Binder design against phosphoribosylglycinamide formyltransferase

The starting design is a 63-residue minibinder that lays one strand alongside a strand of its target, phosphoribosylglycinamide formyltransferase, and rests a helix against a neighboring target helix. Every structure and binding outcome here is computed, with no measurement behind it.

Target sequence: MNKTPIAVLISGRGSNMNALIEACARSEYPARIALVLSNNPDAAGLETARQAGLATLAIDHRLFPKDRTGHEKAIDEALTRAGVKVVCLAGYMRVLTPYLVGRWSGHMLNIHPSLLPLYPGLDTHERALAAGDSRHGCTVHLVTDGVDEGPILQQAEVPILSGDTADSLAKRVLEQEHQLYPAALAAFLS

Starting design: MVVIDIEFNGKTIRMKARFESREDFYAAIAFLLSYLSKNVPDWEIVIRKDDDDDDDDDDDDFN

Backbone model:
């Protein structure tokens, strides 16, 4: 099977990366991870990826003080030369510039822990609870210049239950993220 | 001032390099990735500032 080479970008542990690693290990899954990349040499997810037998790259953003575009050019060189066709953000915490977004327009995915367009940005679980919502969820979308504003690919809902805290709701959402991201990526590649 | 740590096939290489231009640095990345991606199934590269370099921290760009 000719699997599409993807990259996974992380800044920390990358639990969604783990879900993508598991999916890509299946022979029928349409993607393979060609590269796991982090801006942080200390990201725990790099060791996880290495133990799974994947190629890893850390390009420390501190090489490019006050120059996000310069860092992104290094990322783009690596992605291109590794033959990557699709970029999956999985807890990549650097704000992207128009340079990298433009270079990978239509080929960069992100997962966000809300039912976009609801609750773009941070603290989505707290905001959903404070609003008294009965449902919450997560969204896989294409990345554009607007924060959390790109075309929606797939969403998954979870109920908000009586007695939920931000932590219990976040855990329920994260379990759905782990199912949603591999499914949305596979559908995107079909 | 750039440290490049490369690991593959149980081998470890550390290089300290000063690049006269960004273009040379990007070309080095392109060369390493092209070679390793074609020839080695799993590898690790860490590209970072030399620990002895006291340039400004860009933590204020994070979050």
């Amino acid at each position: 099977m000719n699997k599409t080479p993807i990259a996974v970008l992380i800044s920390g542990r990358g639990s969604n990366m783990n879900a993508l690693i598991e999916a890509c290990a299946r022979s029928e899954y349409p993607a393979r991870i060609a590269l796991v990349l982090s801006n942080n040499p200390d990201a725990a997810g790099l060791e996880t990826a290495r133990q799974a037998g994947l190629a890893t790259l850390a390009i420390d953003h501190r090489l490019f003080p006050k120059d996000r575009t310069g860092h992104e050019k290094a990322i783009d060189e690596a992605l291109t030369r590794a033959g990557v066709k699709v970029v999956c953000l999985a807890g990549y915490m650097r704000v992207l510039t128009p340079y990298l977004v433009g270079r990978w327009s239509g080929h960069m995915l992100n997962i966000h822990p809300s039912l976009l367009p609801l609750y773009p940005g941070l603290d989505t679980h707290e905001r959903a609870l404070a609003a008294g919502d009965s449902r919450h969820g997560c969204t896989v979308h294409l990345v554009t210049d607007g924060v959390d504003e790109g075309p929606i690919l797939q969403q998954a809902e979870v109920p908000i239950l009586s007695g939920d805290t931000a932590d219990s709701l976040a855990k329920r959402v994260l379990e759905q993220e782990h199912q949603l991201y591999p499914a949305a990526l596979a559908a995107f590649l079909s | 001032m750039v440290v490049i740590d490369i690991e593959f096939n149980g081998k470890t290489i550390r290089m300290k390099a000063r690049f006269e231009s960004r273009e040379d640095f990007y070309a080095a990345i392109a060369f390493l990735l092209s070679y390793l991606s074609k020839n080695v199934p799993d590898w690790e590269i860490v590209i970072r500032k030399d620990d002895d370099d006291d340039d400004d921290d860009d933590d204020d760009d994070f979050n």

Binder residues W43, I45 and I47 form backbone hydrogen bonds along target T56, A58 and D60. On the binder's helix, R22 and F25 meet target F64, while Y26, I29, A30 and L33 follow the target helix from G70 to R81. All edits are to the binder, and this design is the current lead as we begin.

1. Binder S37 only grazes target R81 and A82. Is the S37W variant expected to keep, gain or lose binding? Prediction: Likely to lose a great deal. No reliable bound arrangement emerges, perhaps because the bulky indole has no room beside the target helix.

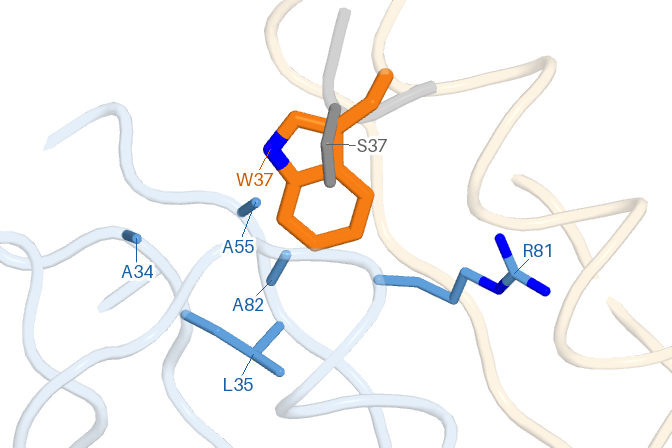
S37W near target L35, R81 and A82, with the old side chain gray, the new one orange and target residues blue. Dashes in these pictures mark polar contacts in a single prediction; a bond that most other predictions lack is treated as absent in the text.

2. Binder V46 touches target P41 and A58, while I47 lies against target L57 and I59. Is V46W+I47Y an improvement over the current lead? Prediction: No, it is a large step backward. The binder cannot be placed with confidence. Large rings may crowd the paired strands, though either edit could be responsible.

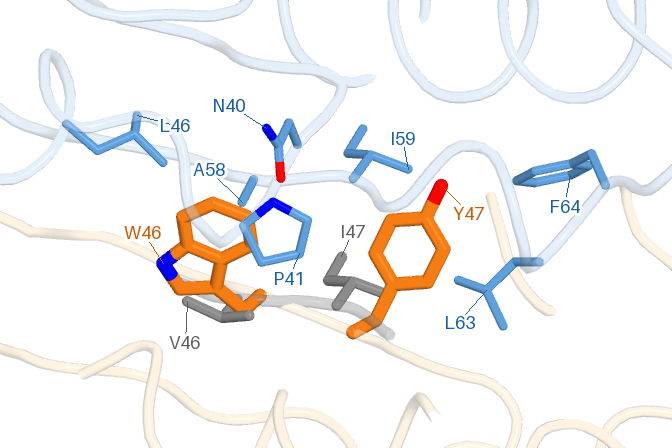
V46W+I47Y overlaid on the earlier pose, near target P41, A58, I59 and L63.

3. Binder L33 rests on target A78 and R81. We need a binder at least as good as the current lead, so does L33M clear that bar? Prediction: Yes, and surpasses it. M33 keeps those neighbors and reaches target A82, suggesting that a flexible, unbranched chain fits better. Elsewhere, binder E7 gains a salt bridge to target R50, while Y26 and I29 give up some packing. L33M is carried forward.

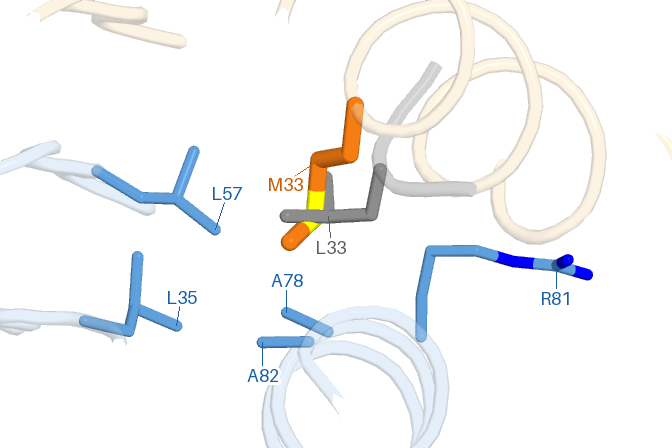
L33M near target L35, A78, R81 and A82.

4. Binder F25 sits against target F64. How does F25Y bind compared with the current lead? Prediction: It binds far more weakly, with no dependable pose. Tyrosine adds only a hydroxyl, which may be costly to bury among nonpolar side chains.

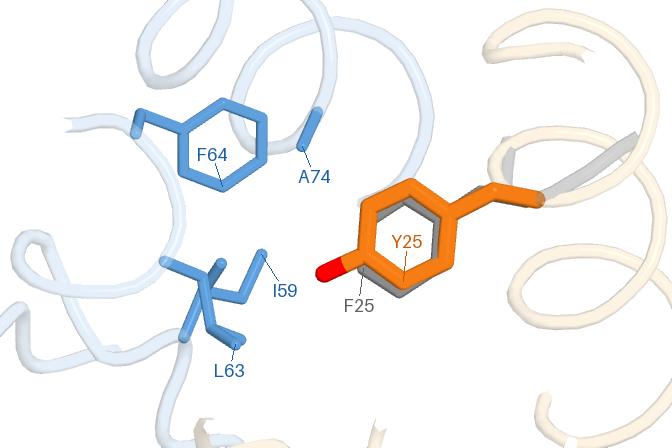
F25Y near target I59, L63, F64 and A74.

5. Binder F25 meets target F64, and M33 spans target A78, R81 and A82. What would you expect from F25W+M33S? Prediction: Expect much weaker binding. The complex becomes uncertain. Tryptophan may be too large and serine too small and polar, but their effects cannot be separated.

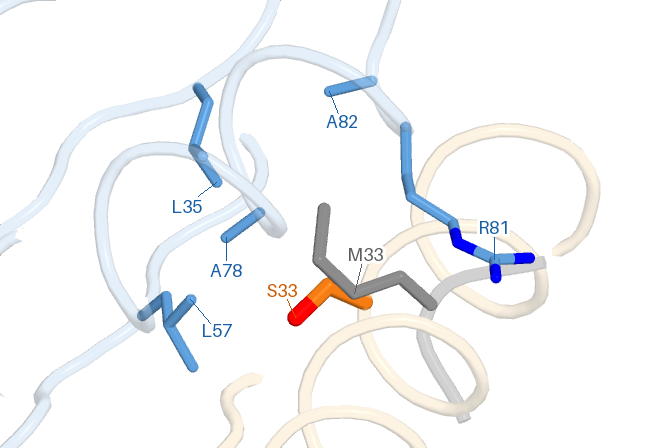
M33S near target L35, A78, R81 and A82.

6. Binder K49 leans on target L63. Should K49E keep, gain or lose binding? Prediction: Likely to keep it. E49 still touches L63, although binder I47 loses target L57. Charge seems to matter little here, and the current lead retains K49.

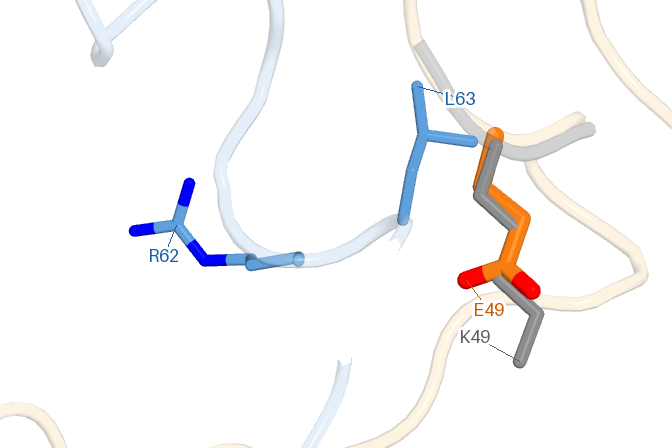
K49E near target R62 and L63.

7. Binder F25 contacts target F64, and E44 forms a salt bridge with target R50. Does F25I+E44P improve on the current lead? Prediction: No, it is a major setback. No convincing pose remains. Isoleucine removes the aromatic ring, while proline removes the charge and may distort the strand, so either could be the cause.

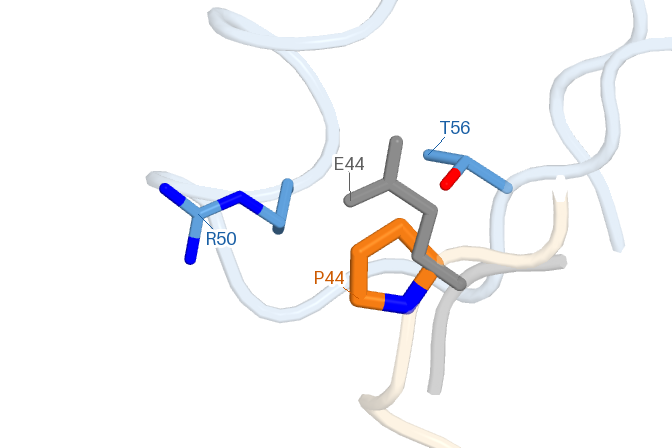
E44P near target R50 and T56.

8. Binder R22 lies on target F64 and pairs its charge with target D67. Is R22Y at least as good as the current lead? Prediction: Yes, it matches it. Y22 touches F64 and G70 and hydrogen-bonds to D67, plausibly compensating for the lost salt bridge. The edit is not carried forward.

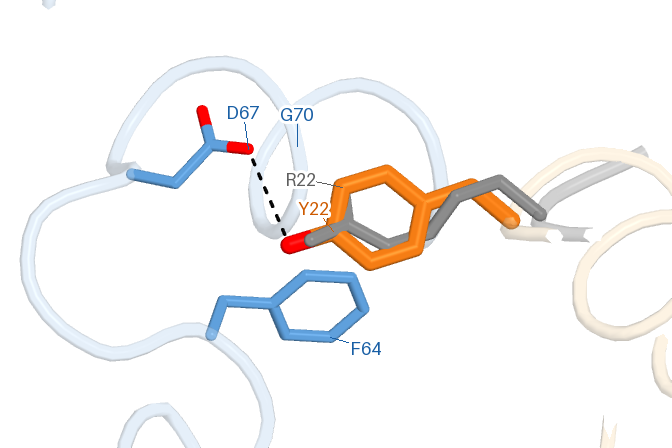
R22Y near target F64, D67 and G70.

9. Binder W43 covers target L35, A55 and T56, and R48 now touches target P41. How does W43F+R48Y compare with the current lead? Prediction: It binds more tightly. F43 retains L35, A55 and the backbone bond to T56, while Y48 settles against target D60. Binder V2 and I29 also gain packing, though M33 loses target A82. The new rings may seat the whole binder better, but neither can be credited alone. Both edits join the current lead.

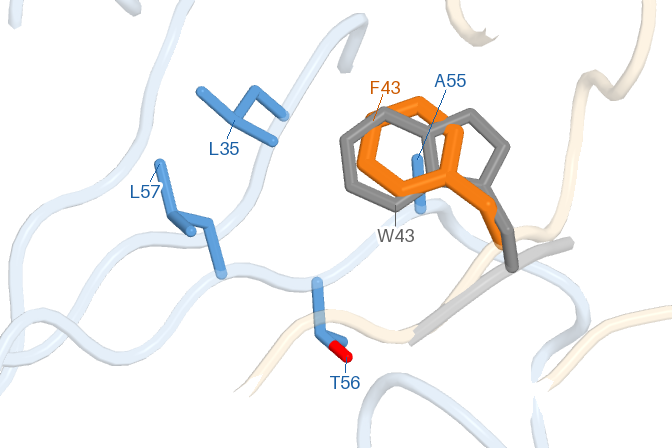
W43F near target L35, A55, T56 and L57.

10. Binder K49 touches target L63, while D51 has no lasting target partner. What would you expect from K49P+D51E? Prediction: Expect roughly unchanged binding. P49 meets target D60 and L63, and E51 merely brushes target R62, probably too lightly to matter. Neither edit is kept.

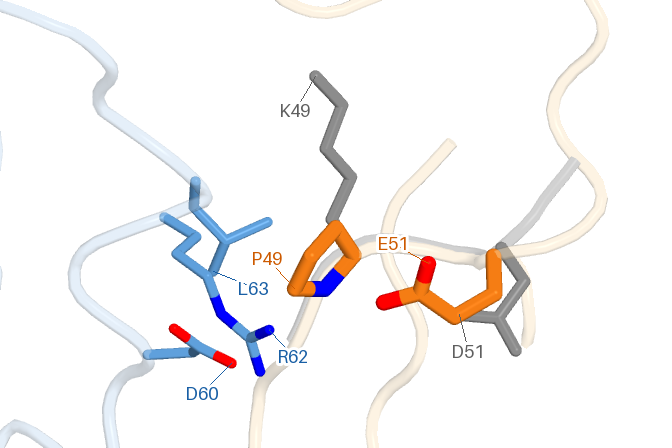
K49P+D51E near target D60, R62 and L63.

11. Start again from binder K49 against target L63. Is K49P alone expected to keep, gain or lose binding? Prediction: Likely to keep it. P49 touches target D60, R62 and L63. Proline may be tolerated because it lies beyond the backbone bonds to the target. The current lead stands.

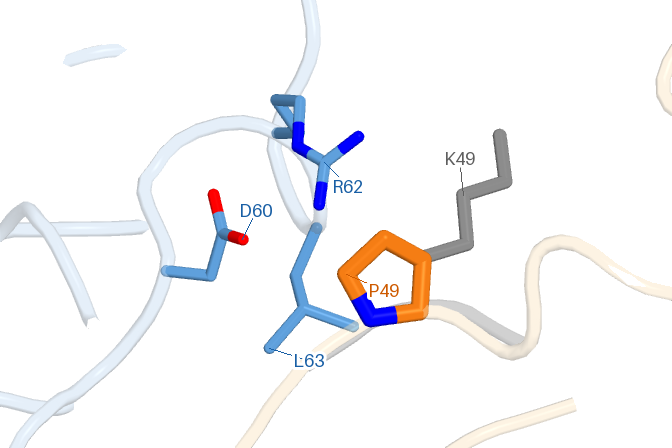
K49P near target D60, R62 and L63.

12. Binder Y26 hydrogen-bonds to the backbone of target G70 and rests on K73 and A74, while binder Y48 touches target D60. Is Y26E+Y48H an improvement? Prediction: No, it is a step backward. H48 keeps D60, but E26 loses the hydrogen bond and only skims target K73 and E77. That points toward Y26E as the cause, although no variant isolates it.

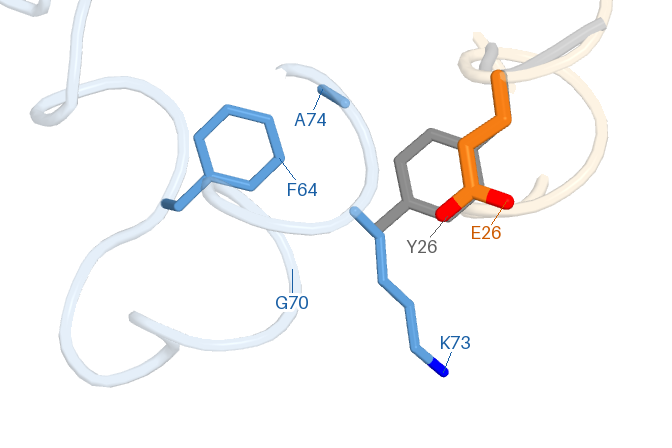
Y26E near target F64, G70, K73 and A74.

13. Binder A30 nestles against target E77 and R81. Does A30L at least equal the current lead? Prediction: No, it falls short. L30 has the same partners, so the contacts do not explain the result. Space between the helices may be limited.

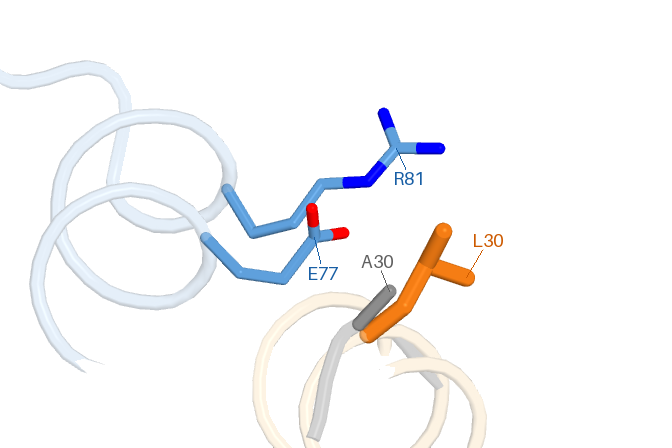
A30L near target E77 and R81.

14. Binder E44 lies against target R50 in a salt bridge. How does E44D bind compared with the current lead? Prediction: It binds about as well. D44 preserves the bridge and adds a hydrogen bond to target T56, so either acid seems to serve. E44 stays.

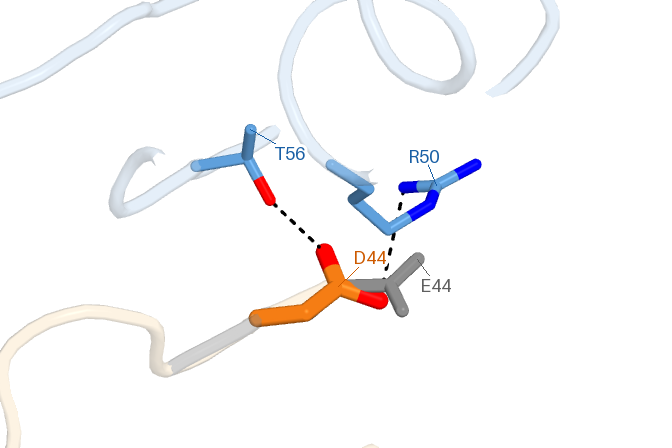
E44D near target R50 and T56.

15. Binder S37 now rests on target A82. What would you expect from S37T? Prediction: Expect little change in binding. T37 makes the same contact, and its extra methyl apparently fits without adding much. S37 stays.

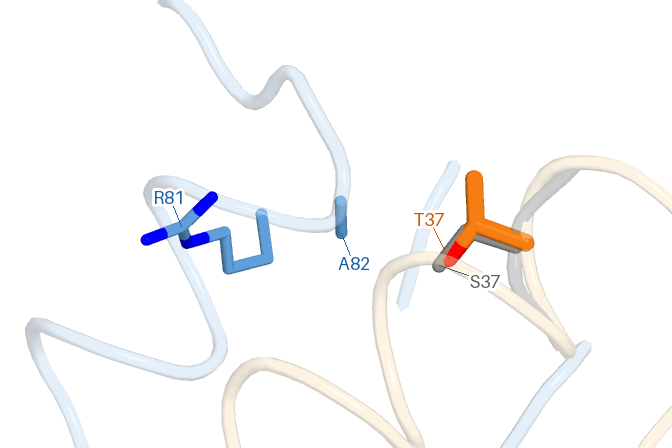
S37T near target R81 and A82.

16. Binder N9 has no consistent target contact, while R22 engages target F64 and D67. Should N9A+R22K keep, gain or lose binding? Prediction: Likely to keep it. A9 remains uninvolved, and K22 holds the D67 salt bridge but leaves F64. Binder Y26 and F62 now touch F64, perhaps making up the difference. Neither edit is kept.

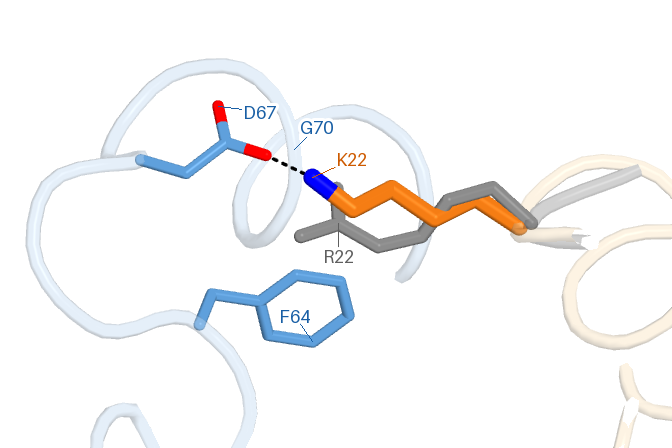
R22K near target F64, D67 and G70.

The best design overall is L33M+W43F+R48Y. It has a confidently modelled interface and is predicted to bind far better than the starting design.

Final design: MVVIDIEFNGKTIRMKARFESREDFYAAIAFLMSYLSKNVPDFEIVIYKDDDDDDDDDDDDFN

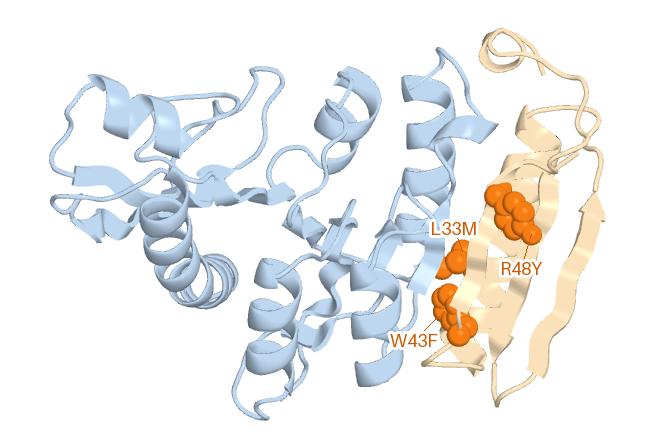
The final complex, with the target pale blue, the binder pale orange and the side chains of L33M+W43F+R48Y as orange spheres.

What does this target want from a binder? The predictions favor a strand paired with target T56 to D60, beside a helix with a closely fitting, largely nonpolar face. On that binder helix, they favor phenylalanine at 25 against target F64, tyrosine at 26 reaching target G70, alanine at 30, methionine at 33 near target A78 and R81, and serine or threonine at 37. Along the binder strand, they favor F43 and Y48 as a pair, with an acid at 44 facing target R50 and the branched I45, V46 and I47 retained. Binder position 22 accepts arginine, lysine or tyrosine, each able to bond with target D67, and position 49 is permissive.

The predictions argue against tyrosine at binder position 25, leucine at 30 and tryptophan at 37. They also disfavor V46W+I47Y, F25W+M33S, F25I+E44P and Y26E+Y48H, although each edit's share within those pairs remains unknown.